A site made largely of loops asks a binder to do two things at once: cover small nonpolar side chains, and find partners for exposed backbone groups and charges that are otherwise content in water. The site here lies on the hemin transport protein HmuS from Orrella dioscoreae, and the binder is a nanobody. Structures and outcomes alike are computed predictions, and none has been checked by experiment.

Target, possibly a single domain of the protein: MLRARFQALSDAEPGLRIRTMAKRLGVAELELLCSGCGDLSARPLAVSPQALLRALPAINEVMAVTRNPWCVHECTGRYEGVRAERQVGLVTGDTIDLRIYFNHWHSIWAVSQPDRRSIQVFDRSGTAVHKVYATPQTHMPDFEALIERHLGPDRDEDLVLQPYPPTAPLEPPADPAGLRAGWP

Starting nanobody: QVQLQESGGGLVQPGGSLRLSCAASGRISRIGVMGWFRQAPGKGREFVASIFWGDDFTDYTDSVKGRFTISRDNAKNTMYLQMNNLKPEDTATYYCARDLPFFSGPDESDYDHWGQGTQVTVSS

Folding the sequences together gives this model.
């Protein structure tokens, strides 16, 4: 039972991050957030990745988290200078400065944890690839208005996740030179 | 079960126009994507266009960009493909498709329901 295993792990290791908790429990990160364990909850947002990125500048301050298997990048500030096209987004703010490739931005969710509120982006396997956390300085009415504007249907369906093949060698993008061509 | 029915195909001269329709039997989720694919004889099925139901974000394959327009009518549960300046290379069977309930790209393996197809033939 996932709930009992979650509770036992939470009691044994307070403060364990959700990504690590999901790994220990053998579930995708999104599955855990949707499981009803603890005071976790998640609602899907009916917004495209490009439209989400364009909407984020309306919020005064957030913490942006970008993660892949080799690094984590965390920045606090405002999304500024946002441009979003079909495959690529740019954020050119004073503190948040990102080049985003939307090919792994599969689904977008409003997430509640006991002490945190966030908008999180998952790949098709249910692994988080980008997170936008509210901070103590965040103007929460604007943060919640963005969520409410795009709130999707209540979840009453099972999650459908498409795991990536296991143990596949890591390969560069199919056109690495093309992906870099637009950089100054 | 969602059922998809295409209509609007036919024979047209180069430079002409056609409008395809895809009627869905059930409501399309606001987190869902609908798409058009096409298959010419002896070739694989290729992506043409898609639309995200939640915010109308659209995507097109390069060869149709500027000539084809995807749109939807929520009240009728219907997706459209307006095809202008048609070329012989556009001759194919056109299929509408619905993806899984989350945002998907141009990969046909992400779509779980398919229509029967409608023939578009562009010839002089």
């Amino acid at each position: 039972m996932l709930r009992a295993r979650f509770q036992a792990l939470s009691d044994a290791e307070p403060g364990l991050r959700i990504r690590t908790m999901a790994k220990r429990l053998g579930v995708a990160e999104l599955e855990l957030l949707c499981s009803g364990c603890g005071d976790l909850s998640a609602r899907p947002l009916a917004v495209s990745p490009q439209a989400l990125l364009r909407a984020l500048p309306a919020i005064n301050e957030v913490m942006a988290v970008t993660r892949n298997p080799w690094c984590v990048h965390e920045c606090t500030g405002r999304y500024e200078g946002v441009r979003a096209e079909r495959q690529v987004g740019l954020v050119t703010g004073d503190t948040i400065d990102l080049r985003i490739y939307f090919n792994h931005w599969h689904s977008i969710w409003a997430v509640s944890q006991p002490d945190r509120r966030s908008i999180q982006v998952f790949d098709r396997s249910g692994t988080a690839v980008h997170k936008v956390y509210a901070t103590p300085q965040t103007h929460m009415p604007d943060f919640e208005a963005l969520i409410e504007r795009h709130l999707g249907p209540d979840r009453d369906e099972d999650l459908v996740l498409q795991p990536y093949p296991p143990t596949a060698p890591l390969e560069p993008p199919a056109d690495p030179a093309g992906l870099r061509a637009g950089w100054p | 079960q969602v059922q998809l029915q295409e209509s609007g195909g036919g024979l047209v001269q180069p430079g002409g126009s056609l409008r395809l329709s895809c009627a869905a039997s059930g409501r399309i989720s606001r987190i869902g994507v609908m798409g058009w694919f096409r298959q010419a004889p002896g070739k694989g099925r290729e992506f043409v266009a898609s639309i995200f139901w939640g915010d109308d974000f659209t995507d097109y394959t390069d060869s149709v960009k500027g000539r084809f327009t995807i749109s939807r009518d929520n009240a009728k549960n219907t997706m459209y493909l307006q095809m202008n300046n048609l070329k012989p290379e556009d001759t194919a069977t056109y299929y509408c498709a619905r993806d899984l309930p989350f945002f998907s790209g141009p990969d046909e393996s992400d779509y779980d329901h398919w229509g029967q197809g409608t023939q578009v033939t562009v010839s002089s």

Numbering runs sequentially along each chain, not by an antibody scheme. Every mutation is in the binder, and each variant is compared with the baseline, the best design so far.

## Variant 1: position 52

The mutation p.Phe52Gln replaces a CDR2 ring that rests on target loop residues Ala46, Val47 and Ser48. For this binder, it is predicted to hinder binding severely. No reliable bound arrangement emerges, so new contacts cannot be read. A flexible, polar amide is presumably a poor substitute for a broad nonpolar face. The starting design remains the baseline.

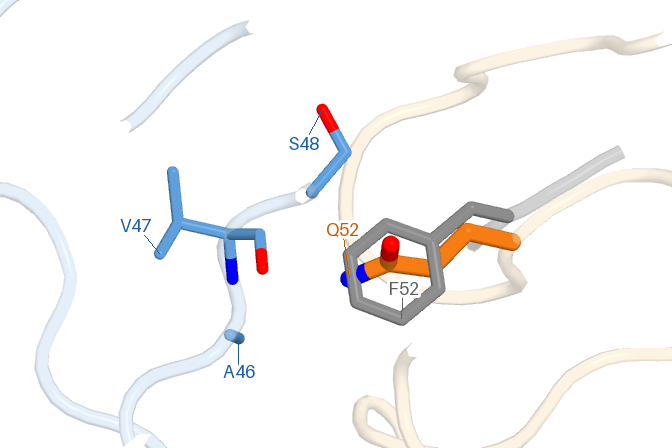
The p.Phe52Gln site beside target Ala46, Val47 and Ser48, with the old side chain gray, the new one orange and target residues blue. These views use one predicted model apiece and draw its polar contacts as dashes; the text goes by what most predictions agree on, which may be fewer bonds.

## Variant 2: position 52

With p.Phe52Leu, the same ring on target Ala46, Val47 and Ser48 gives way to an aliphatic side chain. This is likely a major setback, and the baseline stands. The model again cannot place the binder with confidence. Since leucine is nonpolar too, the ring's size or flatness seems to matter as well.

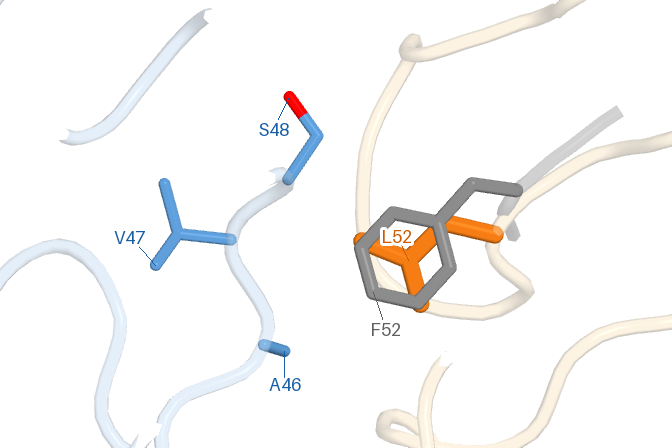
The p.Phe52Leu site with target Ala46, Val47 and Ser48.

## Variant 3: position 31

In CDR1, p.Ile31Leu alters a side chain that sits against target Pro44, Ala46 and Pro153. Introducing it is expected to raise binding to the target, and it enters the baseline. Leucine touches the same residues, so the contacts alone do not explain the gain. Moving the branch point away from the backbone may fit this nonpolar patch better.

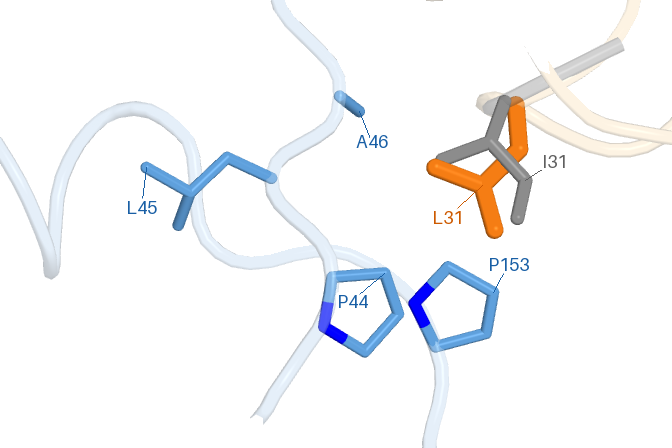
The p.Ile31Leu site with target Pro44, Leu45, Ala46 and Pro153.

## Variant 4: positions 103 and 105

The pair p.Phe103Val + p.Gly105Tyr changes CDR3. Binder Phe103 lies against target Ser48 and Pro49, and its backbone hydrogen-bonds to target His106; Gly105 has no lasting contact. The variant is predicted to bind far less strongly and is dropped. It yields no trustworthy complex. Losing the ring, crowding the loop with tyrosine, or both could be responsible.

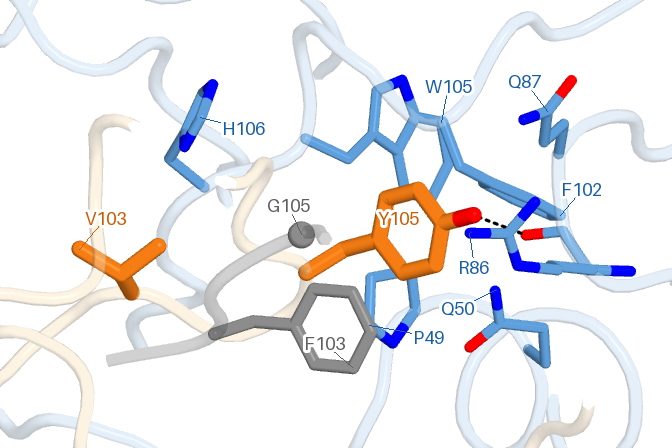
The p.Phe103Val + p.Gly105Tyr sites with target residues including Pro49, Gln50, Arg86 and His106.

## Variant 5: position 102

The CDR3 mutation p.Phe102Gln removes a ring lying on target His106, Ser107 and Trp109. For this binder, it is modelled as hindering binding, so the baseline is unchanged. Glutamine touches Ser107 and hydrogen-bonds to the target backbone at Leu45 and Ile108, while binder Asp55 loses contact with target Val47. The new polar bonds apparently do not repay the lost packing in this background.

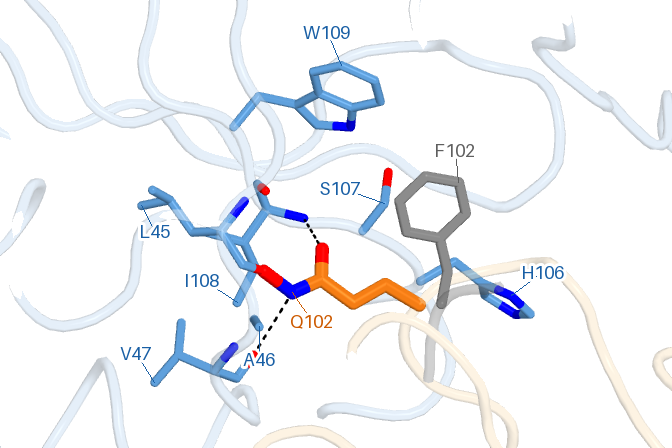
The p.Phe102Gln site with target residues including Leu45, His106, Ser107, Ile108 and Trp109.

## Variant 6: positions 57 and 101

In p.Phe57Tyr + p.Pro101Leu, the old CDR2 ring contacts target Ser48 and Gln50, while the CDR3 proline only grazes target His106. The pair is likely an improvement, and both mutations join the baseline. Tyr57 keeps the ring's contacts and adds a hydrogen bond to Gln50, while Leu101 reaches target Val160. A hydroxyl suits the polar neighbor and leucine the nonpolar one, but their contributions cannot be separated.

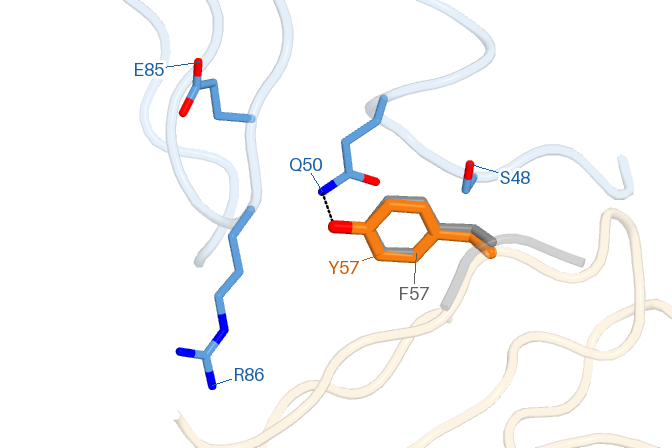
The p.Phe57Tyr site with target Ser48, Gln50, Glu85 and Arg86.

## Variant 7: position 104

The mutation p.Ser104Gly strips away a CDR3 side chain that just brushes target His106. Introducing it should leave predicted binding about intact, and it is not carried forward. Glycine makes no persistent contact. Binder Tyr57 trades its hydrogen bond with target Gln50 for one to the Arg86 backbone, binder Tyr60 loses its bond to Arg86, and binder Asp99 gains one to His106. These shifts may roughly cancel.

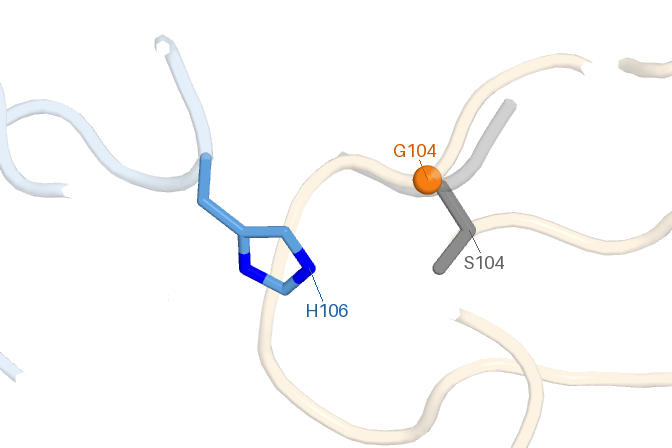
The p.Ser104Gly site with target His106.

## Variant 8: position 106

With p.Pro106Tyr, a CDR3 proline at the fringe of target Gln87 becomes a large aromatic residue. This variant is expected to bind less strongly, and the baseline holds. Tyrosine settles against Gln87, but the hydrogen bond from binder Tyr57 to target Gln50 disappears. Proline restricts the backbone, and that shaping of the loop may be worth more than the added contact.

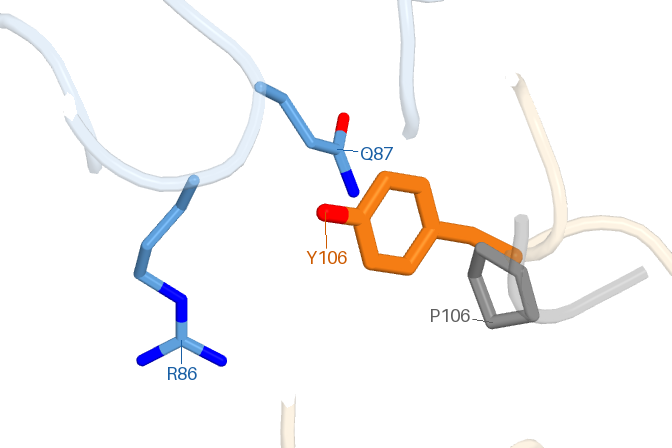
The p.Pro106Tyr site with target Arg86 and Gln87.

## Variant 9: position 102

The mutation p.Phe102Gln returns on the newer baseline, where the ring touches target His106 and Ser107. For this binder, it is computed to be roughly binding-neutral, and phenylalanine stays. Glutamine now lies against target His106 and Arg124 and hydrogen-bonds to the Arg124 backbone; binder Tyr57 gains a bond to the target Arg86 backbone. The ring no longer touches Trp109 in this baseline, so there may be less packing to lose than in variant 5.

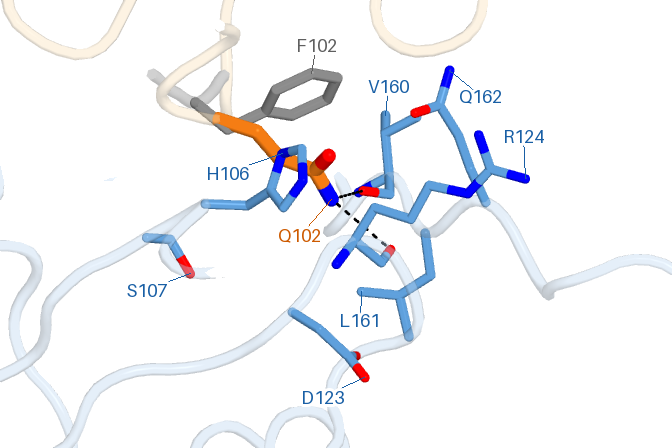
The p.Phe102Gln site with target residues including His106, Ser107, Arg124 and Val160.

## Variant 10: positions 54 and 103

The pair p.Gly54Phe + p.Phe103Ala adds a ring to CDR2 and removes one from CDR3. Gly54 skims target Ala46, while Phe103 covers target Ser48, Pro49 and His106 and bonds to His106 through its backbone. This is likely a large setback, and neither mutation is kept. No dependable binding mode is found. As in variant 4, the loss of Phe103 is a suspect, but bulk in place of glycine could be equally disruptive.

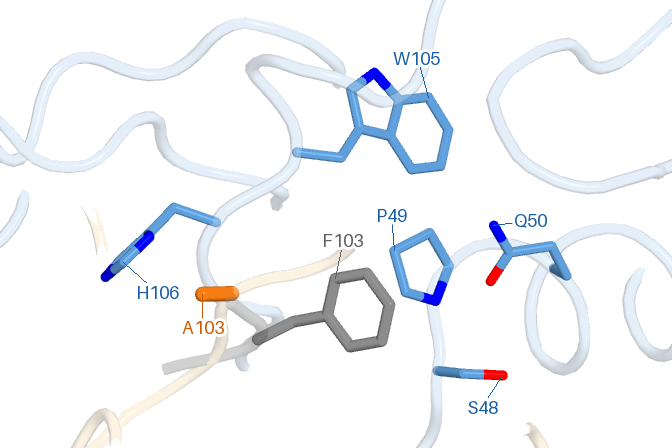
The p.Phe103Ala site with target residues including Ser48, Pro49 and His106.

## Variant 11: position 100

In CDR3, p.Leu100Arg replaces a leucine that has no stable target contact in the current baseline. Introducing it is predicted to raise binding, and the variant becomes the baseline. Arginine lies along target Glu157 and forms a salt bridge with it. Target Arg124 switches its salt bridge from binder Asp110 to Asp99 and gains contact with binder Phe102. A long cationic side chain plausibly exploits an acidic loop that leucine left unused.

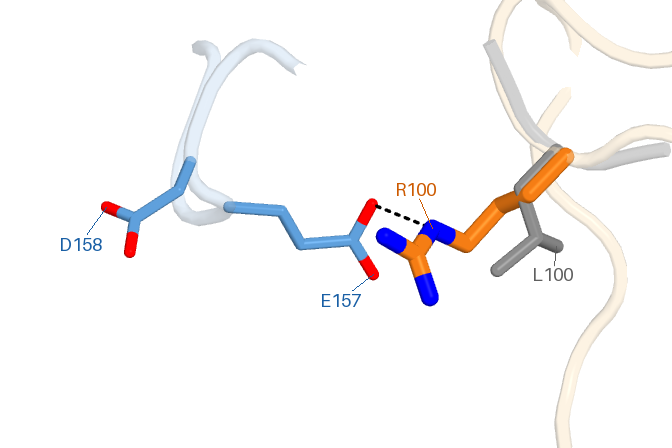
The p.Leu100Arg site with target Glu157 and Asp158.

## Variant 12: position 106

Now p.Pro106Tyr is made alongside Arg100, with the proline still only grazing target Gln87. The variant is predicted to bind less strongly and is set aside. Tyrosine again contacts Gln87, and binder Phe103 reaches target Val47. However, the salt bridges from binder Asp99 and Arg100 vanish, as does the contact of Phe102 with target Arg124. Such distant losses fit the idea that proline organizes CDR3.

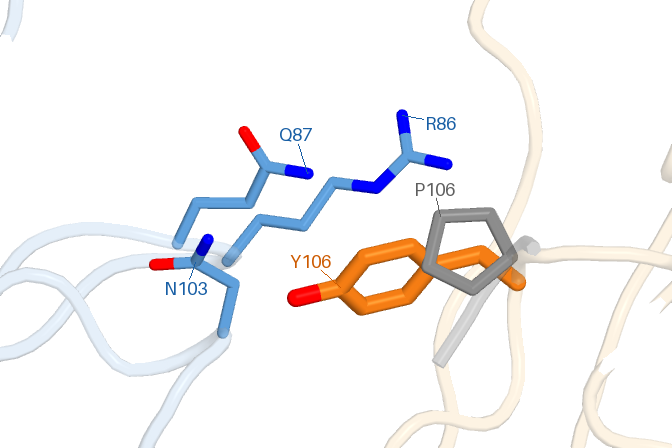
The p.Pro106Tyr site with target Arg86, Gln87 and Asn103.

## Variant 13: positions 104 and 106

The pair p.Ser104Tyr + p.Pro106Leu enlarges CDR3 residues that lightly touch target Arg124 and Gln87, respectively. For this binder, it is expected to hinder binding greatly, leaving the baseline in place. Tyr104 meets target Pro49 and His106 and hydrogen-bonds to Gln50, while Leu106 still hardly reaches Gln87. Binder Phe103 loses its Ser48 contact and a backbone hydrogen bond to His106, and the Asp99 salt bridge breaks. Tyrosine may compete with Phe103 for space, though removing proline could also distort the loop.

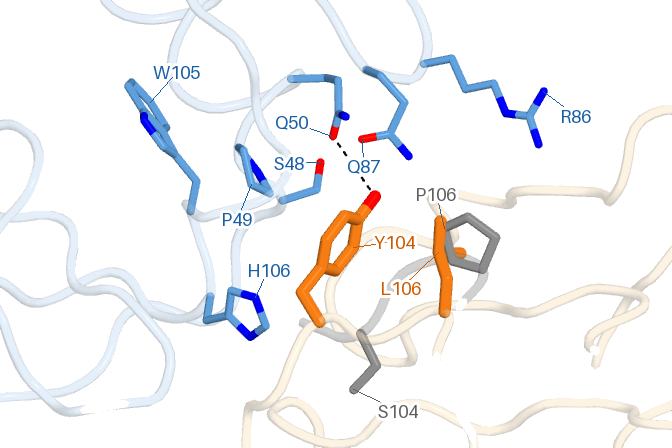
The p.Ser104Tyr + p.Pro106Leu sites with target residues including Pro49, Gln50, Gln87 and His106.

## Variant 14: positions 99 and 102

In p.Asp99Ser + p.Phe102Gln, the old aspartate pairs with target Arg124, and the ring touches target His106, Ser107, Arg124 and Val160. The combination is likely a setback and is not adopted. Ser99 has no regular partner. Gln102 touches Ser107 and hydrogen-bonds to the target backbone at Leu45, Val47, His106 and Ile108. Binder Arg100 and Leu101 gain contacts, while Arg30 leaves target Ala46. These gains seem not to cover the lost salt bridge and ring, though neither mutation can be blamed alone.

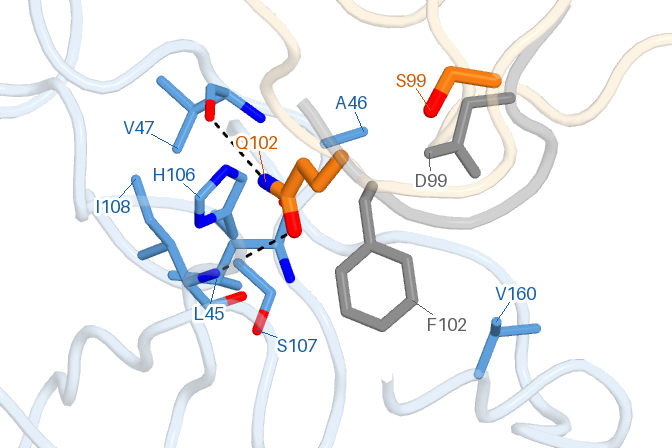
The p.Asp99Ser + p.Phe102Gln variant with target residues including Leu45, Val47, His106, Ser107 and Ile108.

## Variant 15: position 52

The mutation p.Phe52Val puts a short, branched side chain in place of the ring on target Ala46, Val47 and Ser48. Introducing it is predicted to lower binding sharply, and the baseline is retained. The model offers no convincing complex. Like glutamine and leucine, valine presumably cannot cover this stretch as a flat ring does.

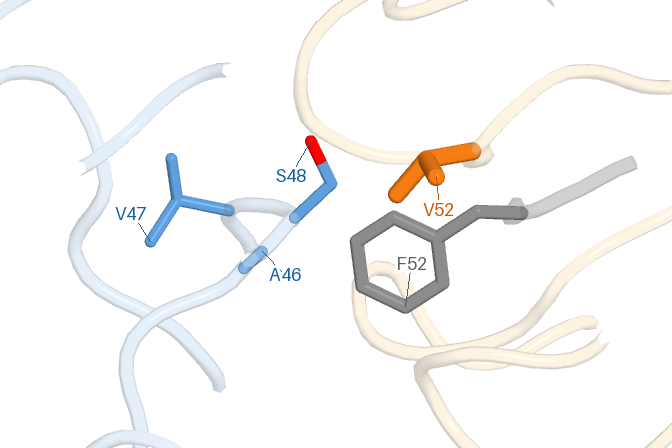
The p.Phe52Val site with target Ala46, Val47 and Ser48.

## The resulting design

The best design is variant 11, carrying p.Ile31Leu + p.Phe57Tyr + p.Leu100Arg + p.Pro101Leu. It is predicted to bind far better than the starting nanobody, with a confidently modelled interface.

Final nanobody: QVQLQESGGGLVQPGGSLRLSCAASGRISRLGVMGWFRQAPGKGREFVASIFWGDDYTDYTDSVKGRFTISRDNAKNTMYLQMNNLKPEDTATYYCARDRLFFSGPDESDYDHWGQGTQVTVSS

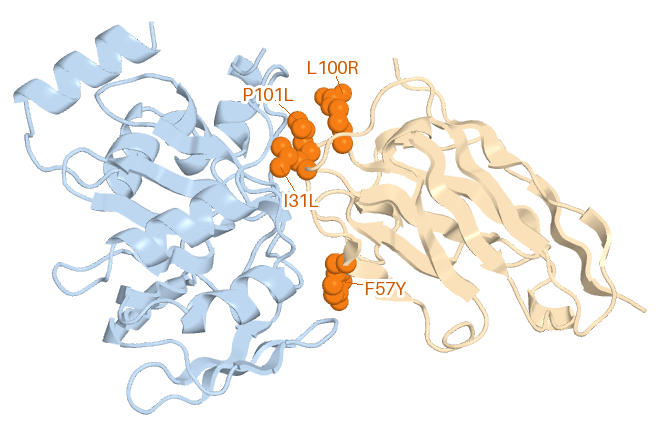
The whole final complex, with the target pale blue, the binder pale orange and side chains that differ from the start as orange spheres.

## What this target wants

The predictions favor aromatic cover over the target stretch from Ala46 to Gln50. Binder Phe52 has the clearest support, since no replacement tried is tolerated. Phe103 also looks central, combining ring packing with backbone bonds to target His106, although it is never changed alone. Phe102 matches or outperforms glutamine, depending on the background.

Around that core, the models prefer leucine at binder position 31, against target Pro44, Ala46 and Pro153. Tyr57, which hydrogen-bonds to target Gln50, is favored together with Leu101, though the leucine has no steady contact in the final model. Binder Asp55 hydrogen-bonds to target Ser48. Complementary charges complete the interface: binder Arg100 with target Glu157, Asp99 with target Arg124, and Asp59 and Asp62 with target Arg86. Of these charged residues, only Arg100 is tested on its own.

The predictions argue against shrinking the central rings, replacing binder Pro106, or adding bulk at binder positions 54, 104 and 105, although those additions are seen only in paired mutations. A new contact appears worthwhile only when the existing packing and charge pairs are largely preserved.